A nanobody against a Ralstonia MbtH family protein

Our starting design is a nanobody that lays its CDR3 loop along a strand of the target, an MbtH family protein from Ralstonia, and reaches a neighbouring helix. CDR1 rests on a loop beyond that helix. All structures and binding effects here come from computer prediction, not laboratory measurement.

The target sequence is: MNRTSTGEAPSDFCVVVNDEGQYSLWRSDLPIPGGWRETGMAGNRQACIDYVDQVWTDMRPASLRQRQ

The starting design is: QVQLVESGGGLVQAGDSLRLSCAASGRGFSNYAEGWFRQALGKEREFVAVISGSGGTTYYTDSVKGRFTISRDNAKNTVYLQMNSLKPEDTAVYYCARVLVPDNYPHVDEDFVAYWGQGTQVTVSS

In silico complex, binder last:
């Protein structure tokens, strides 16, 4: 087996986002920290990383984008 | 894609200092937390230090507090680990890591690492 033990149990991840438009991984079995909310994306860790790469195209916080 | 390249490892004597660098490619360096993990022979990889994207928040594992300092230079897309008062038990492969964790959650582990560097060996002889 290419994967052994530690990566399976509570291994489901989700993607969370804050009001600045910043994204993060989160473990699905943990309470979401204040200031962050679900995006609706859940899956294995790599799927969530791939999702972030697709959706977080402007890396600046939303507050910086409004300075123009 | 993101690439992380460590440098600065080597063989030193106990009590010496060493500075590791991690050069990051790709966009958005200043938005991401970056950190260091290490893996000694025969052991699991363990968290060492992390610095927030802004540089305003740092966390360290207890065994390195007061000896190691993490910093970043966002103009150079580089994170540093200054390691002072090195001990033989600090011997390990040191990995740079880009971390995707909420900035108000201090308990960083491998579950939150999105990208790893290739690692650089640090060996501390007695």

Numbering runs sequentially along each chain, without an antibody scheme. Substitutions are always in the binder, and each variant is compared with the working design, the best so far.

We begin in CDR3 with L100R and N104G. L100 lies against target L25 and shares a backbone hydrogen bond with it, while N104 bonds to the backbone of target G34. The pair is predicted to impair binding. No reliable pose emerges, and we cannot tell which substitution is responsible.

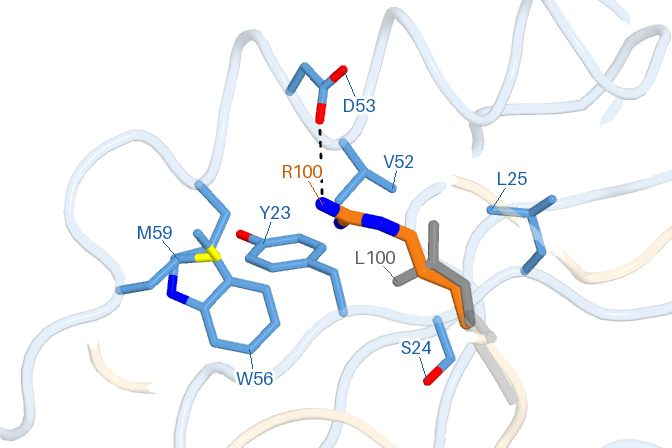
L100R near target S24, L25 and V52, with the old side chain gray, the new one orange and target residues blue. Here and below, any dashes link polar atoms that lie close in one sampled model; the text goes by what most predictions agree on, which may be fewer bonds.

Next come D103N and Y115F. D103 grazes target W36, and Y115 hydrogen-bonds to target D53. Together they are predicted to be harmless, but bring no gain, so neither is kept. Phenylalanine lacks the hydroxyl and loses the D53 bond, while binder N104 gains one to target W36, perhaps compensating.

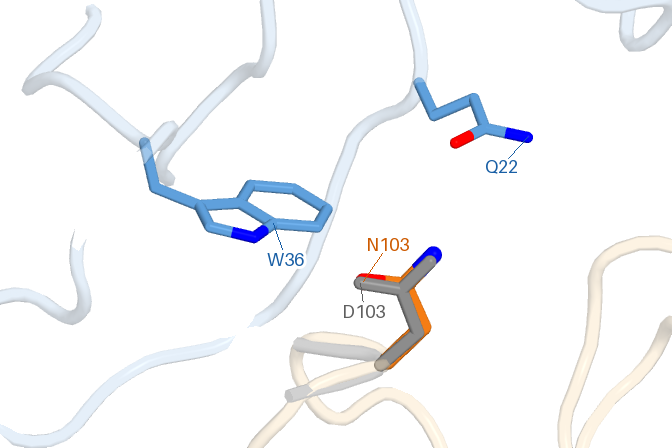
D103N beside target Q22 and W36.

P102K replaces a proline nestled among target S24, W26, P33 and W36. This variant is predicted to bind far more weakly. Its pose is uncertain, but a long, charged side chain probably suits this largely nonpolar pocket poorly.

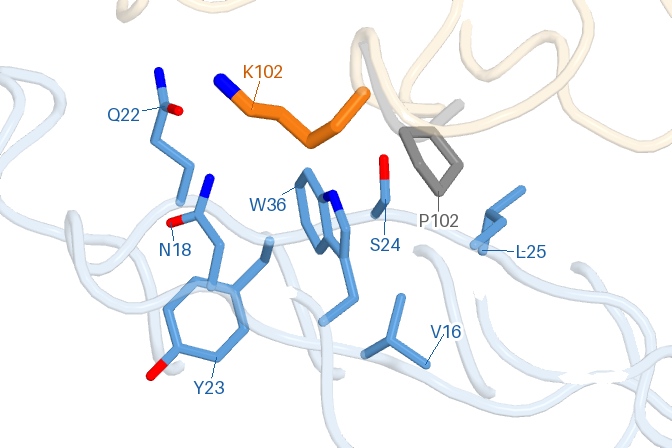
P102K laid onto the earlier design's pose, near target Q22, S24 and W36.

P102G takes away the same ring, alongside N104D at the residue that bonds to target G34. The modelled interaction gets weaker, with no dependable pose. Glycine may leave the pocket empty and the loop floppy, though the new negative charge could also contribute.

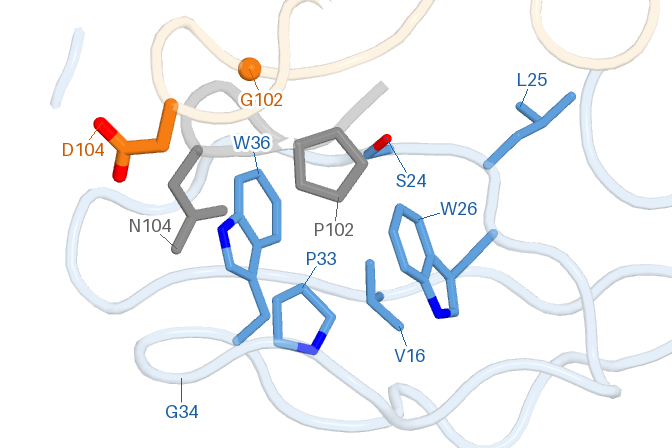
P102G and N104D near target W26, P33, G34 and W36.

In CDR1, R27Y changes an arginine that only brushes target M59. Predicted binding is about the same, and the starting design stays. The tyrosine finds no stable partner. Elsewhere, contacts with target M59 are lost and others form with target I49, D53 and W36, apparently an even trade.

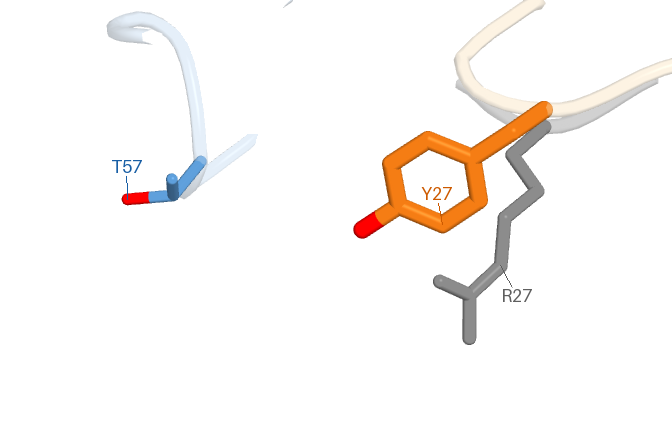
R27Y near target T57, with the old binder laid onto the new pose.

Back in CDR3, F112Q alters a ring resting on target L25, W26 and R27. The substitution is predicted to be harmful. The model settles on no clear pose, plausibly because a polar amide cannot replace a broad hydrophobic face.

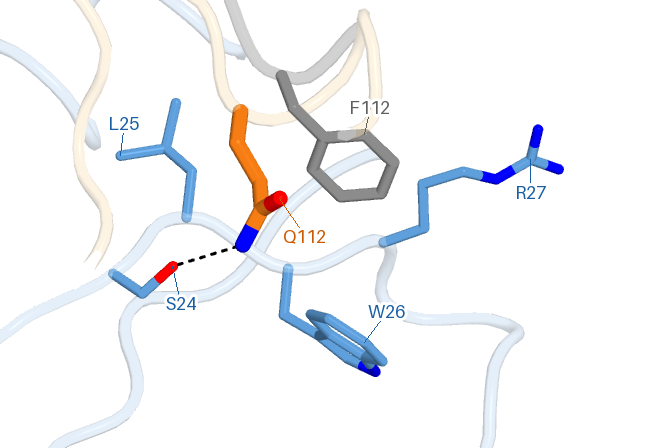
F112Q beside target L25, W26 and R27.

With P102I, a branched hydrophobic residue replaces the proline between target W26 and W36. The variant ranks lower, again without a trustworthy pose. Hydrophobicity alone seems insufficient, so proline's compact shape or backbone constraint probably matters.

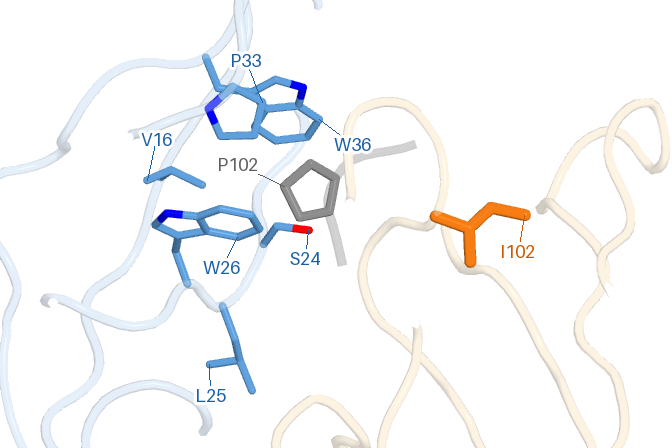
P102I laid onto the earlier design's pose, near target W26, P33 and W36.

Next door, V101H changes a residue whose backbone bonds to target S24. The modelled interaction holds steady, and valine stays. Histidine makes the same bond, as we might expect of a contact that needs no particular side chain.

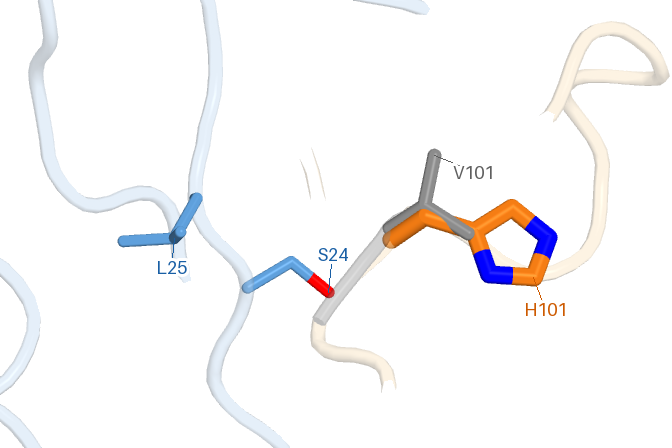
V101H beside target S24 and L25.

G28N adds a side chain in CDR1, where glycine scarcely reaches target M59. It is predicted to improve binding and enters the working design. The asparagine lightly touches target W56, T57 and D58. Binder N31 and Y32 lose contacts with target M59, and N104 gains a bond to target W36. Similar shifts accompanied R27Y without benefit, so the contacts leave this gain unexplained.

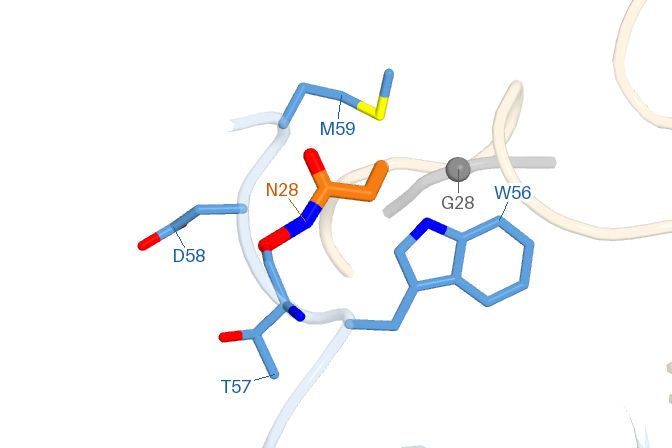
G28N beside target W56, T57, D58 and M59.

Now consider L100Y. In the working design, the leucine touches target L25 and V52, and its backbone bonds to target S24 and L25. The variant is predicted to bind more tightly, and we carry it forward. Tyrosine retains those contacts, adds packing against target S24 and I49, and hydrogen-bonds to target D53. Its ring and hydroxyl seem well matched to a hydrophobic patch with an acidic edge.

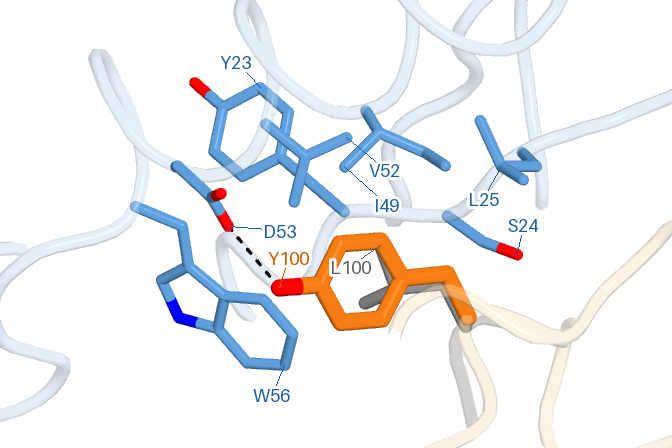
L100Y among target S24, L25, I49, V52 and D53.

In CDR2, G53H replaces a glycine with no lasting target contact. It ranks lower and is set aside. The histidine just skims target Q22, which does little to explain the loss.

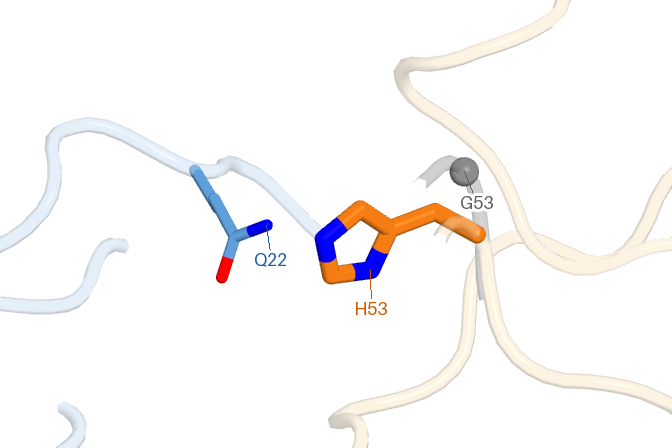
G53H near target Q22.

F112Y adds a hydroxyl to the ring lying on target L25 and W26. Here the modelled interaction gets much weaker. The tyrosine also reaches target F13, but binder Y100 loses its packing on target S24, and D111 its packing on target R27. The hydroxyl may be hard to accommodate without displacing the loop.

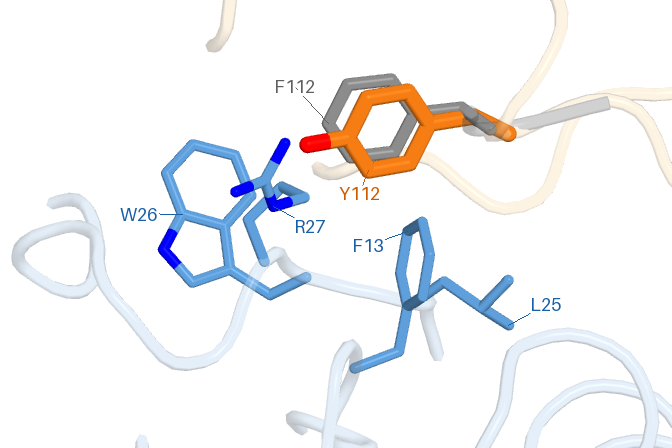
F112Y among target F13, L25, W26 and R27.

Y32R changes a CDR1 tyrosine that leans on target W56 and bonds to its backbone. This is predicted to be helpful, and it joins the working design. Arginine preserves both interactions, while binder Y100 loses contact with target I49. The contacts show no obvious gain, although a positive charge may suit the nearby acidic target residues.

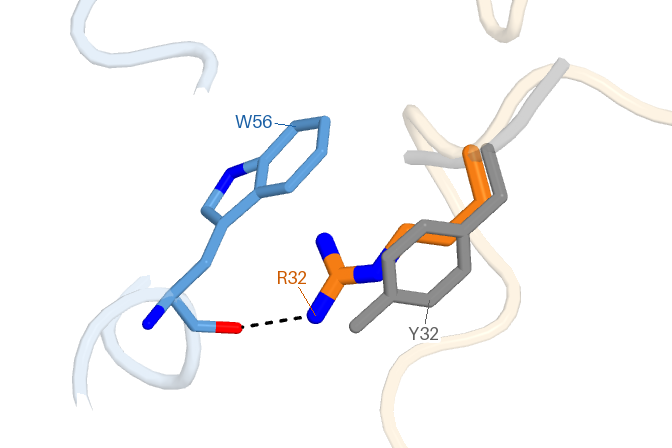
Y32R against target W56.

G53H returns, paired with D109T in CDR3. Neither original residue touches the target consistently. The pair is predicted to improve binding, and both are kept. H53 again skims target Q22, and T109 has no steady partner. Elsewhere, binder R32 forms a salt bridge with target D53, N28 bonds to the backbone of target D58, and Y100 trades packing on target S24 for D53. The benefit may be indirect. D109T is never tried alone, and the background has changed since G53H was, so neither can take the credit.

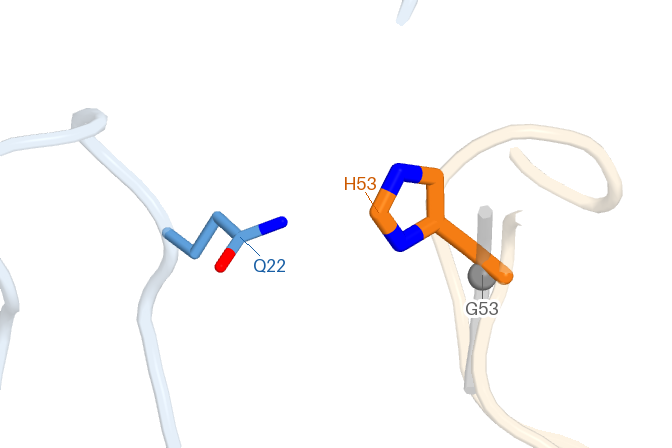
G53H near target Q22, in the variant that also carries D109T.

Y100H replaces the tyrosine that spans target L25, I49, V52 and D53. Binding is predicted to be much weaker. Histidine keeps the backbone bonds but loses target I49 and D53, suggesting that the smaller ring cannot reach far enough along the helix.

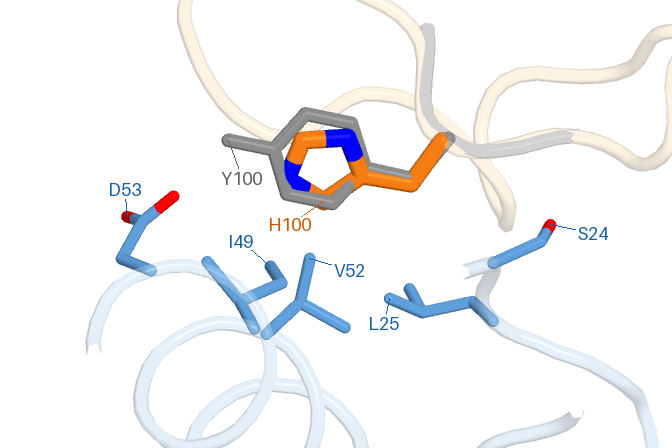
Y100H among target L25, I49, V52 and D53.

N104F changes the asparagine that now bonds to target W36 and the backbone of G34. The substitution is predicted to impair binding. Phenylalanine makes no sustained contact, and its inability to form those hydrogen bonds is the likely cost.

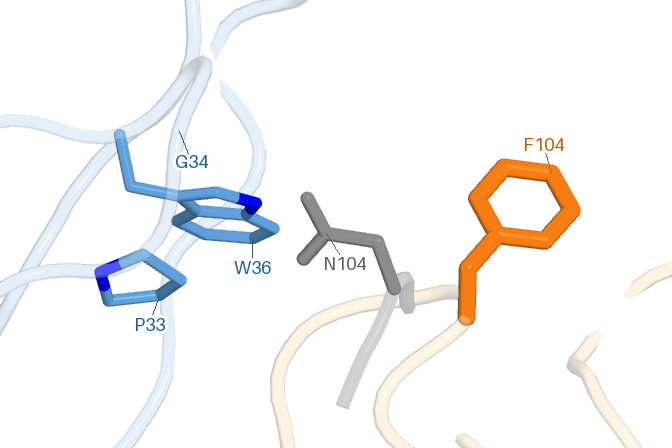
N104F near target P33, G34 and W36.

Y100V comes together with D111E. The tyrosine bridges the target's strand and helix, while D111 touches target F13 and R27 and forms a salt bridge with the latter. This variant ranks far lower. Glutamate preserves those contacts and adds a backbone bond to target R45. Valine loses target I49, D53 and the backbone bond with L25. That makes it the likelier cause, although the pairing prevents a firm answer.

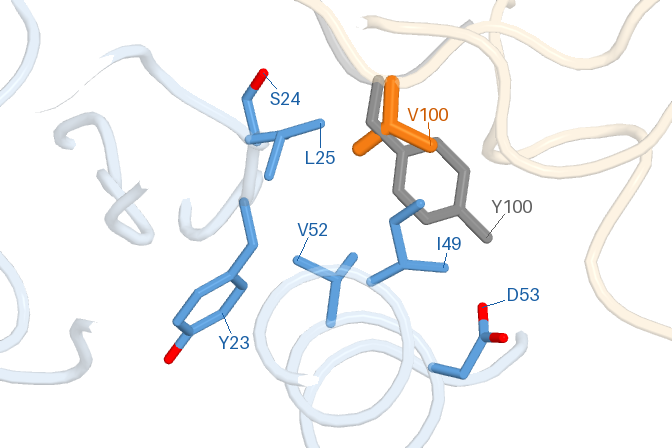
Y100V among target S24, L25, I49, V52 and D53.

Y105K swaps out a CDR3 ring that lies against target W26. The modelled interaction becomes far weaker. Lysine still touches W26, but binder N28 loses its bond to the backbone of target D58, and D111 its packing on target R27. A flexible chain probably supports the loop less well than an aromatic ring.

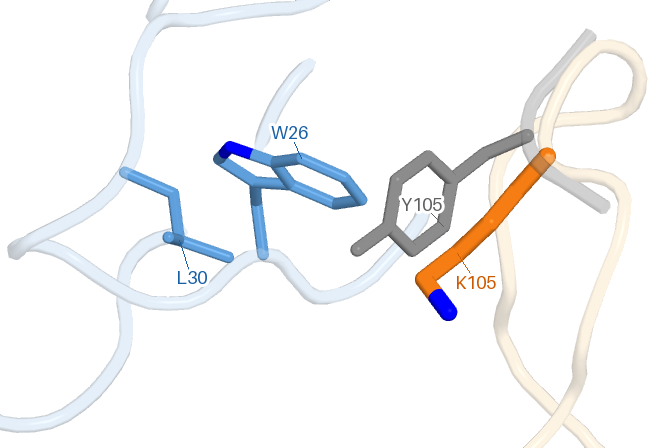
Y105K beside target W26 and L30.

The best design overall carries G28N, Y32R, G53H, L100Y and D109T. It ranks far higher than the start, with a confidently predicted interface.

Its sequence is: QVQLVESGGGLVQAGDSLRLSCAASGRNFSNRAEGWFRQALGKEREFVAVISHSGGTTYYTDSVKGRFTISRDNAKNTVYLQMNSLKPEDTAVYYCARVYVPDNYPHVTEDFVAYWGQGTQVTVSS

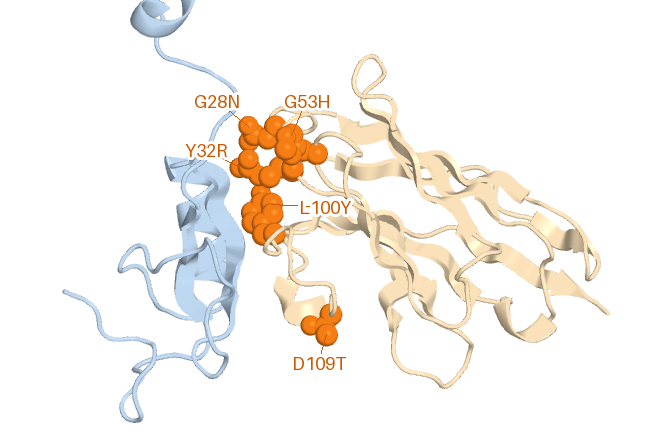
The final complex, with the target pale blue, the binder pale orange and side chains that differ from the start as orange spheres.

So what does this target want? The predictions favor a CDR3 that hydrogen-bonds through its backbone to the strand at target S24 and L25, with tyrosine at binder 100 reaching across to target I49, V52 and D53. Around target W26 and W36, they favor proline at binder 102, asparagine at 104, tyrosine at 105 and phenylalanine at 112. In CDR1, they favor asparagine at 28 near target D58, and arginine at 32 against target W56 and D53. An acidic residue at binder 111 pairs with target R27, while binder 27 and 101 each tolerate the alternative tried.

The predictions argue against shrinking Y100, replacing P102, removing the hydrogen bonds of N104, putting lysine at 105, or making F112 more polar, even by a single hydroxyl.